Designing a minibinder against a probable L-asparaginase

The target is the probable L-asparaginase (ansA) of Deinococcus radiodurans.

Target sequence: MPASLPRLALIHTGGTIASRPSPDGRGLTPQTPPALPGLEGVQVSEHQPFNLPSPHVTPAHMQQLAHLIEQLAGGHDAVVVTHGTDTLEETAFFLHLCLPAGLPVVLTGSMRHAEEVSWDGPGNLLDAAQVALCPQTAGRGPLVVFGGDIFDARTVTKVHTSAVDAFGGYPGPIGRIDRTAAGPQVHYFARPEPRPTFRPVTLERRVEILYAYAGWQGEGYAGALERADGLVIAALGTGNLPPELLPLIAATDKPVVLATRTHAGPILPVYGYAGGGATLVEAGAIPASFLNAHKARLLLLVLLNLGASREDIRRVFTQGVF

Starting binder: SDETLRRLIWEAIFLIWQAMELLDKGDPSTAIQLLKEALDVAKEALQEASELGNPELIDFAKWLIDLAEELLQEARKRLE

The predicted pose of the binder on its target:
Amino acid sequence: MPASLPRLALIHTGGTIASRPSPDGRGLTPQTPPALPGLEGVQVSEHQPFNLPSPHVTPAHMQQLAHLIEQLAGGHDAVVVTHGTDTLEETAFFLHLCLPAGLPVVLTGSMRHAEEVSWDGPGNLLDAAQVALCPQTAGRGPLVVFGGDIFDARTVTKVHTSAVDAFGGYPGPIGRIDRTAAGPQVHYFARPEPRPTFRPVTLERRVEILYAYAGWQGEGYAGALERADGLVIAALGTGNLPPELLPLIAATDKPVVLATRTHAGPILPVYGYAGGGATLVEAGAIPASFLNAHKARLLLLVLLNLGASREDIRRVFTQGVF
Amino acid sequence: SDETLRRLIWEAIFLIWQAMELLDKGDPSTAIQLLKEALDVAKEALQEASELGNPELIDFAKWLIDLAEELLQEARKRLE
Repeated sequence: MPASLPRLALIHTGGTIASRPSPDGRGLTPQTPPALPGLEGVQVSEHQPFNLPSPHVTPAHMQQLAHLIEQLAGGHDAVVVTHGTDTLEETAFFLHLCLPAGLPVVLTGSMRHAEEVSWDGPGNLLDAAQVALCPQTAGRGPLVVFGGDIFDARTVTKVHTSAVDAFGGYPGPIGRIDRTAAGPQVHYFARPEPRPTFRPVTLERRVEILYAYAGWQGEGYAGALERADGLVIAALGTGNLPPELLPLIAATDKPVVLATRTHAGPILPVYGYAGGGATLVEAGAIPASFLNAHKARLLLLVLLNLGASREDIRRVFTQGVF
Repeated sequence: SDETLRRLIWEAIFLIWQAMELLDKGDPSTAIQLLKEALDVAKEALQEASELGNPELIDFAKWLIDLAEELLQEARKRLE
């Protein structure tokens, strides 16, 4: 008897890939998601836990998605998730943190809708499915596939508001899929890396983000700290802040994580002036490594909901337990 | 208590992570020592979660046990 066909779960969550112009010309409206083109010899099941533009997606939706993927794992070889592009990278990172290892999960979306010339939905969807079913994808955790590039969930980010080639990040893709006369070819540039699996029961904790700028004197800090169980600050350069923040950070036992507003590079706490990154870390701030502010927020949220101490949180971020 | 359970879970998480790093670096002997400790800690976490009656933390503790056992099997294979 021939072997059973591969089983792919296709999970739709919304976004431009699942939208079309309204008949009245007032903008894009939700629609039935596109069919998976040209994928012979694969059993596809389709699921739609929610149908949202990505600005409406919350960590609770991400957890709902994680639970659905866990339910599907026993009956499927791979999962593809379609998602709106504005928060796709946050959902990918949440899944990276919270899904069990072993089941390939690939997220994708589109920058154009089905009525646009050269719309990118079908190509991204087919690429995502073929990457998800590729044997080399096993053990890599959730991935983002976009424009033929394969991205690590920890580093991928949307780097352009409107270009079809909208996804990038530091240090860049970890692989590619290319089409040849012999069929699709998937290449990875790195081995799979270990990752933790965190399983928060609830997501009730609160984490807020503050953004540093020239002349900031800490406006909004006290209110954010009062409302939140932890903070992320998108700091300057390698993790520097105006001097007014140093005593404020020193005065709290709540975790304060330093990310950078710079588009690339890790936190490097080397400056010793008041508010320099070395002084902030000495005062108790936690460097976010290479995570951008919104990914650092998701990690902090997950850790707080697992009851991590401030020292456990520091250890996760600085030892790269993500 | 909830605090004891959280401490045990975090100890198991860090022990497993350290063992994964040791396996990646080619030191399965040390990884085995850490994984045996992680297994003991995760079993204690399961006991504590069971006493508290928290089904999701029971499931998480069982997951940590399964993960430690799978990594132990991998580590022992590498010593062959």

All structures and binding outcomes described here are computed, not measured.

Problem: In the starting binder, our first incumbent, Trp17 rests on the target's Pro194, Arg195 and Val321, and Phe60 on its Arg199. What happens if we mutate Trp17 to Tyr and Phe60 to Trp, plus Leu46 to Ile and Ile65 to Val outside the interface?

Solution: Predicted affinity is about the same, so the incumbent stays. Tyr17 lies against target residues Gln319 to Val321 and hydrogen-bonds to the Gln319 backbone. Trp60 covers the target's Phe198, Arg199 and Leu306 and bonds to its Thr197 backbone. Contacts lost by the binder's Trp10 and Glu56 may offset these gains.

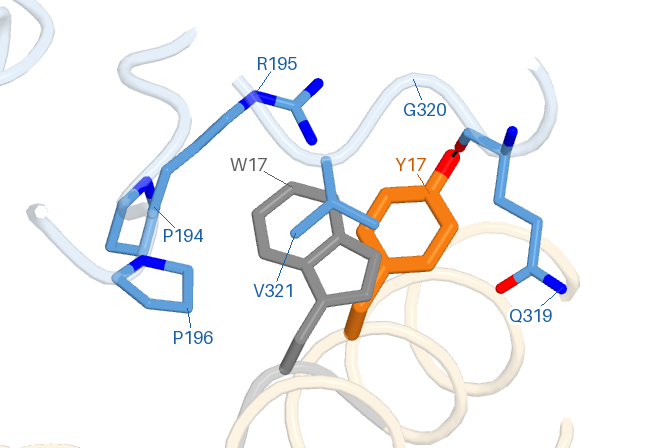
Trp17 to Tyr, with the old side chain gray, the new one orange, and target residues including Pro194, Gln319 and Val321 blue. The close-ups each come from a single predicted structure, whose polar contacts are dashed; some don't hold up in repeat predictions, and the text doesn't count them.

Problem: The binder's Met20 only grazes the target's Pro194 and Arg195. How does Met20 to Leu fare alongside Leu34 to Met, Gln47 to Ser and Asp59 to Glu, at positions with no lasting target contact?

Solution: Computed binding hardly moves, and the variant is set aside. Leu20 still only brushes the target loop. Glu59 forms a salt bridge with target Arg199, but the one between binder Arg7 and target Asp312 disappears, perhaps an even trade.

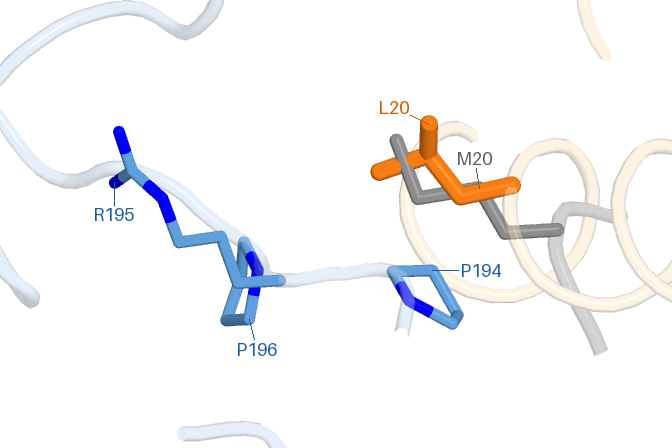
Met20 to Leu beside the target's Pro194, Arg195 and Pro196.

Problem: Gln73, in the binder's third helix, makes no regular contact with the target. What does Gln73 to Glu do?

Solution: This variant is probably a poorer predicted binder and is dropped. Glu73 also stays clear of the target. Elsewhere, the binder's Arg7 and Phe14 lose touch with target Asp312, though the contacts do not show why.

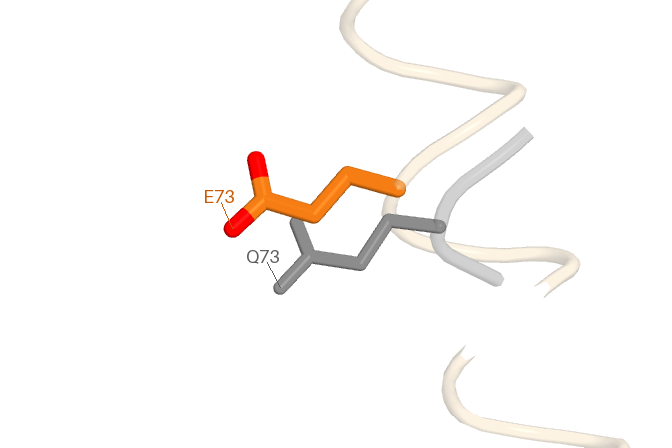
Gln73 to Glu, with no target residue near enough to draw.

Problem: The binder's Glu56 leans on target Val201, Met20 skims the target's Pro194 and Arg195, and Val41 is off the interface. What follows from Glu56 to Gln, Met20 to Leu and Val41 to Thr?

Solution: Predicted affinity is probably lower, and we keep the incumbent. Gln56 adds hydrogen bonds to the target's Thr202 and Asn305, and Leu20 settles onto its Pro194 and Arg195. However, the binder shifts, and its Trp10 leaves the target's Leu306 and Val316. That lost hydrophobic packing may outweigh the new bonds.

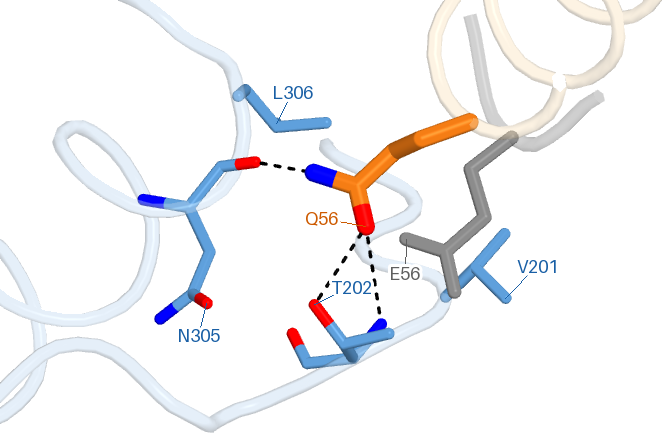
Glu56 to Gln near the target's Val201, Thr202 and Asn305, with the old binder overlaid on the new pose.

Problem: The binder's Trp17 touches the target's Pro194, Arg195 and Val321, Phe60 touches target Arg199, and Leu67 has no steady partner. What about Trp17 to Tyr, Phe60 to Tyr and Leu67 to Trp?

Solution: Computed binding goes up sharply, making this the incumbent. Tyr17 sits on the target's Arg195, Pro196 and Val321, Tyr60 spans its Arg199 and Leu306, and Trp67 reaches its Pro196 and Thr197. Aromatic rings stack well against proline, so broader coverage of this loop is a plausible reason, although no single mutation can take the credit.

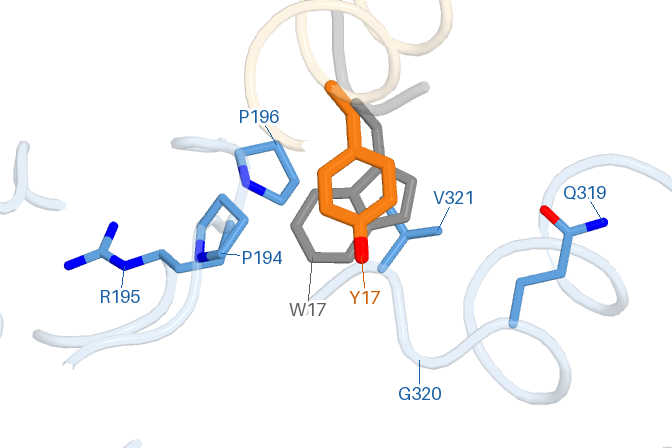
Trp17 to Tyr among target residues including Arg195, Pro196 and Val321.

Problem: The binder's Phe14 lies against the target's helical Asp312, Arg315 and Val316, and Tyr60 against its Arg199 and Leu306. What would you expect from Phe14 to Trp with Tyr60 to Asp?

Solution: By the model, this variant is far less likely to bind, and it is discarded. Trp14 finds the target's Arg315, Val316 and Val321, but Asp60 scarcely reaches anything, and binder Trp10 loses its hydrogen bond to the target's Leu306 backbone. A short, charged side chain probably cannot replace the ring, though the bulkier Trp14 may share the blame.

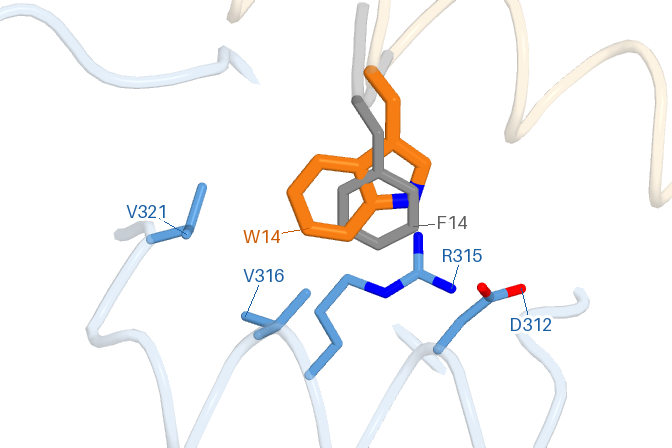
Phe14 to Trp beside the target's Asp312, Arg315, Val316 and Val321.

Problem: The binder's Glu21 just brushes target Pro194, and Asp59 just brushes target Arg199. Where do Glu21 to Met and Asp59 to Glu take us?

Solution: Predicted affinity is higher, and both mutations are carried forward. Met21 rests on target Pro194, while Glu59 holds no steady contact. The likelier contributor is methionine, whose nonpolar chain suits a proline ring better than a carboxylate does, but the two are not separated here.

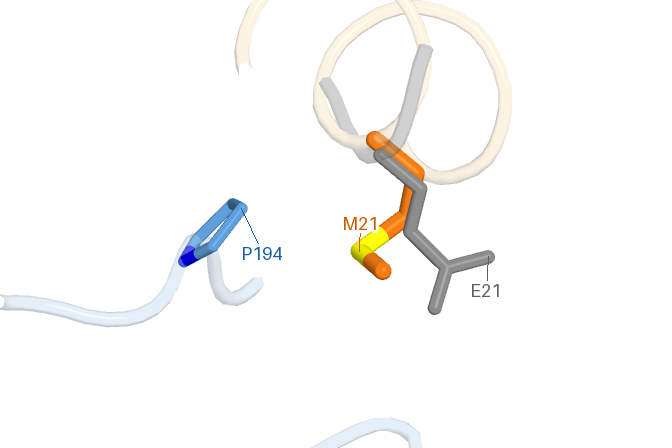
Glu21 to Met next to the target's Pro194.

Problem: Leu46, in the binder's second helix, is outside the interface. What comes of Leu46 to Ile alone?

Solution: Computed binding is essentially unchanged, so leucine stays. Ile46 does not engage the target either, and a conservative swap there probably matters little.

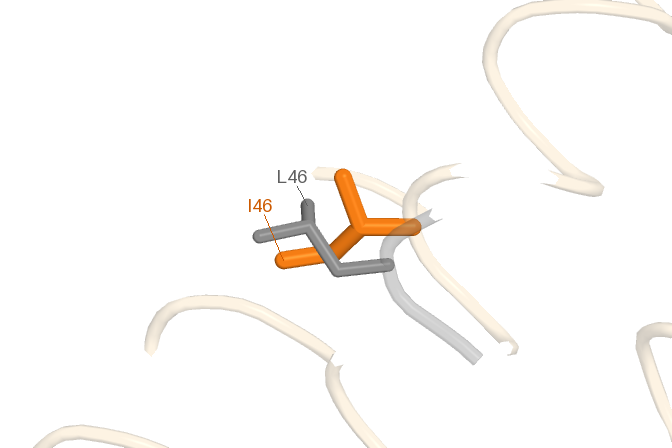
Leu46 to Ile, with no target residue close enough to show.

Problem: The binder's Tyr17 contacts the target's Arg195, Pro196 and Val321. What if we reverse the earlier mutation with Tyr17 to Trp?

Solution: The model finds the two about equally likely to bind, and tyrosine remains. Trp17 adds target Pro194, while binder Met20 loses target Arg195. Either ring seems to serve, which suggests that the earlier large gain owes more to binder positions 60 or 67.

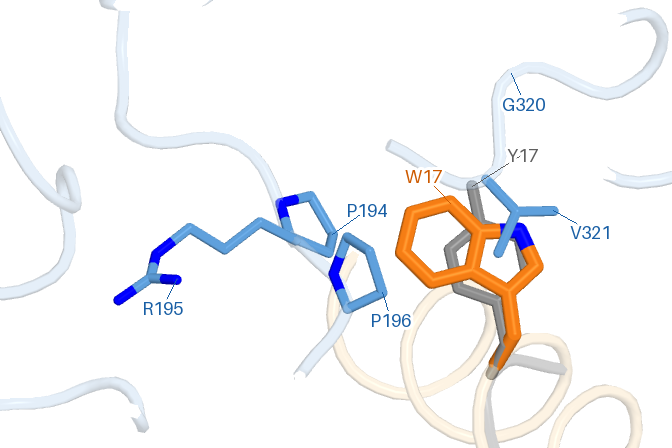
Tyr17 to Trp with the target's Pro194, Arg195, Pro196 and Val321.

Problem: The binder's Ile13 barely reaches target Phe198, while Gln33 and Val41 lie off the interface. How do Ile13 to Phe, Gln33 to Lys and Val41 to Thr turn out?

Solution: The variant is a better predicted binder and becomes the incumbent. Phe13 meets the target's Pro196, Phe198 and Val321, whereas Lys33 and Thr41 remain uninvolved. Binder Glu56 also bonds to the target's Thr202 backbone, and binder Leu57 reaches target Leu306. The larger ring plausibly fills a hydrophobic gap, though it is not tested alone.

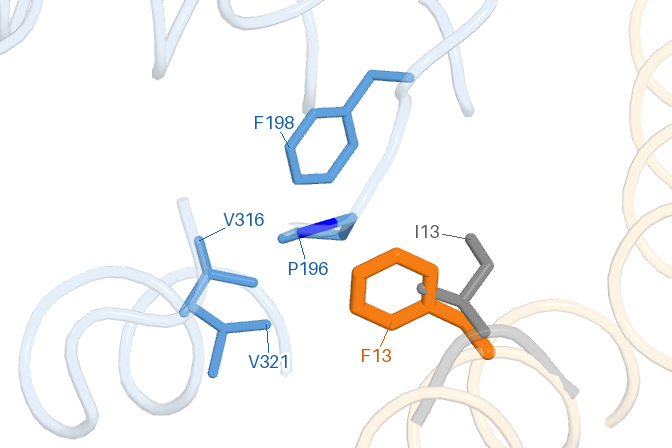
Ile13 to Phe among the target's Pro196, Phe198, Val316 and Val321.

Problem: The binder's Met20 now sits against the target's Pro194 and Arg195, while Lys43 has no target partner. What results from Met20 to Leu with Lys43 to Gln?

Solution: Computed binding goes down, and neither is kept. Leu20 touches the same residues, but the binder's Glu56 and Tyr60 lose hydrogen bonds to the target backbone at Thr202 and Thr197. Branched leucine may seat this binder differently, though Gln43 could also contribute.

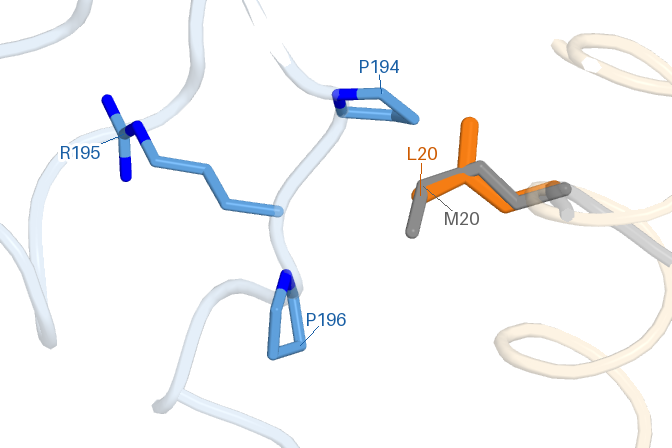
Met20 to Leu against the target's Pro194, Arg195 and Pro196.

Problem: Starting again from methionine on the target's Pro194 and Arg195, what does Met20 to Ile do by itself?

Solution: Predicted affinity is far lower, so the incumbent stands. Ile20 moves to the target's Arg195 and Pro196. Binder Trp10 picks up other contacts but loses target Phe198 and its bond to the target's Leu306 backbone. Isoleucine branches right beside the backbone, and that stiff bulk may displace the first helix.

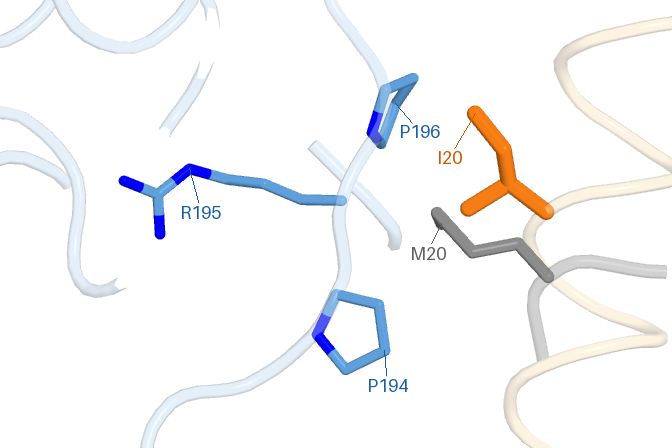
Met20 to Ile against the target's Pro194, Arg195 and Pro196.

Problem: The binder's Gln73 still lies outside the interface. How does Gln73 to Glu behave in the present incumbent?

Solution: Predicted affinity stays about level, and glutamine is retained. Glu73 again finds no target partner. Its earlier, uncertain penalty may have depended on the surrounding design.

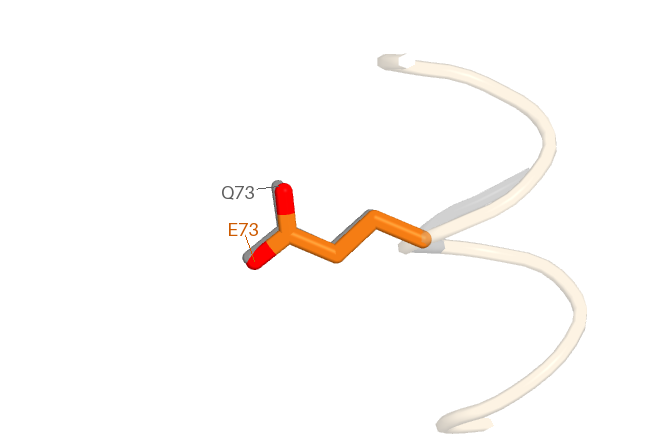
Gln73 to Glu, with no target residue within drawing range.

Problem: The binder's Met20 covers the target's Pro194 and Arg195, and Met21 shares that proline. What happens with Met20 to Leu and Met21 to Arg?

Solution: This is a poorer predicted binder, and it is not adopted. Leu20 keeps both contacts, but Arg21 only grazes target Pro194, and binder Glu56 loses its hydrogen bonds to target Thr202. Reduced nonpolar cover of the proline may be responsible, as may leucine's shape.

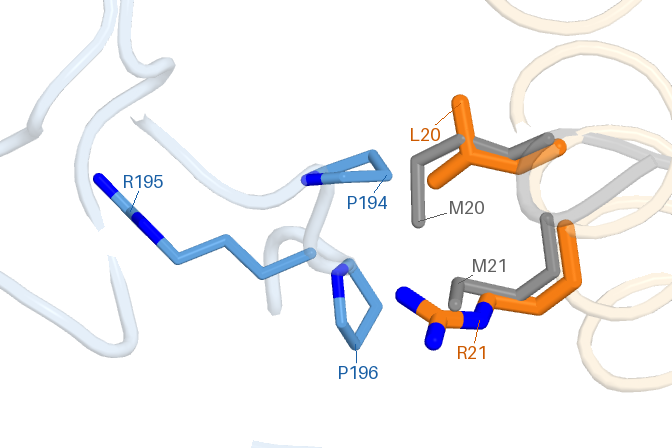
Met20 to Leu and Met21 to Arg near the target's Pro194, Arg195 and Pro196.

The best design overall carries Ile13 to Phe, Trp17 to Tyr, Glu21 to Met, Gln33 to Lys, Val41 to Thr, Asp59 to Glu, Phe60 to Tyr and Leu67 to Trp. It is a far better predicted binder than the start, with a confidently modelled interface.

Final binder: SDETLRRLIWEAFFLIYQAMMLLDKGDPSTAIKLLKEALDTAKEALQEASELGNPELIEYAKWLIDWAEELLQEARKRLE

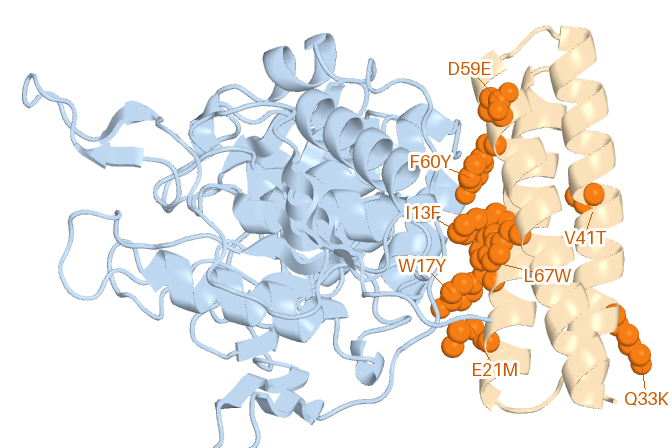
The final complex, with the target pale blue, the binder pale orange and side chains that differ from the start as orange spheres.

The predictions favor a broad aromatic face on the binder's first and third helices. On the first, Trp10 lies on the target's Phe198, Leu303 and Leu306 and bonds to the Leu306 backbone, while Phe14 covers the target helix around Val316. Phe13 and either tyrosine or tryptophan at binder position 17 meet the target's Pro196 and Val321. Flexible methionines at binder positions 20 and 21 suit target Pro194, beside a salt bridge from binder Asp24 to target Arg191. On the third helix, Tyr60, Trp63 and Trp67 line the target loop from Pro196 to Arg199, and Glu56 hydrogen-bonds to target Thr202.

The predictions argue most clearly against isoleucine at binder position 20. Leucine there, tested only in combinations, is never part of an improvement. Trp14 with Asp60 and Leu20 with Arg21 are also disfavored in the binder, and lone mutations away from the interface bring no predicted gain.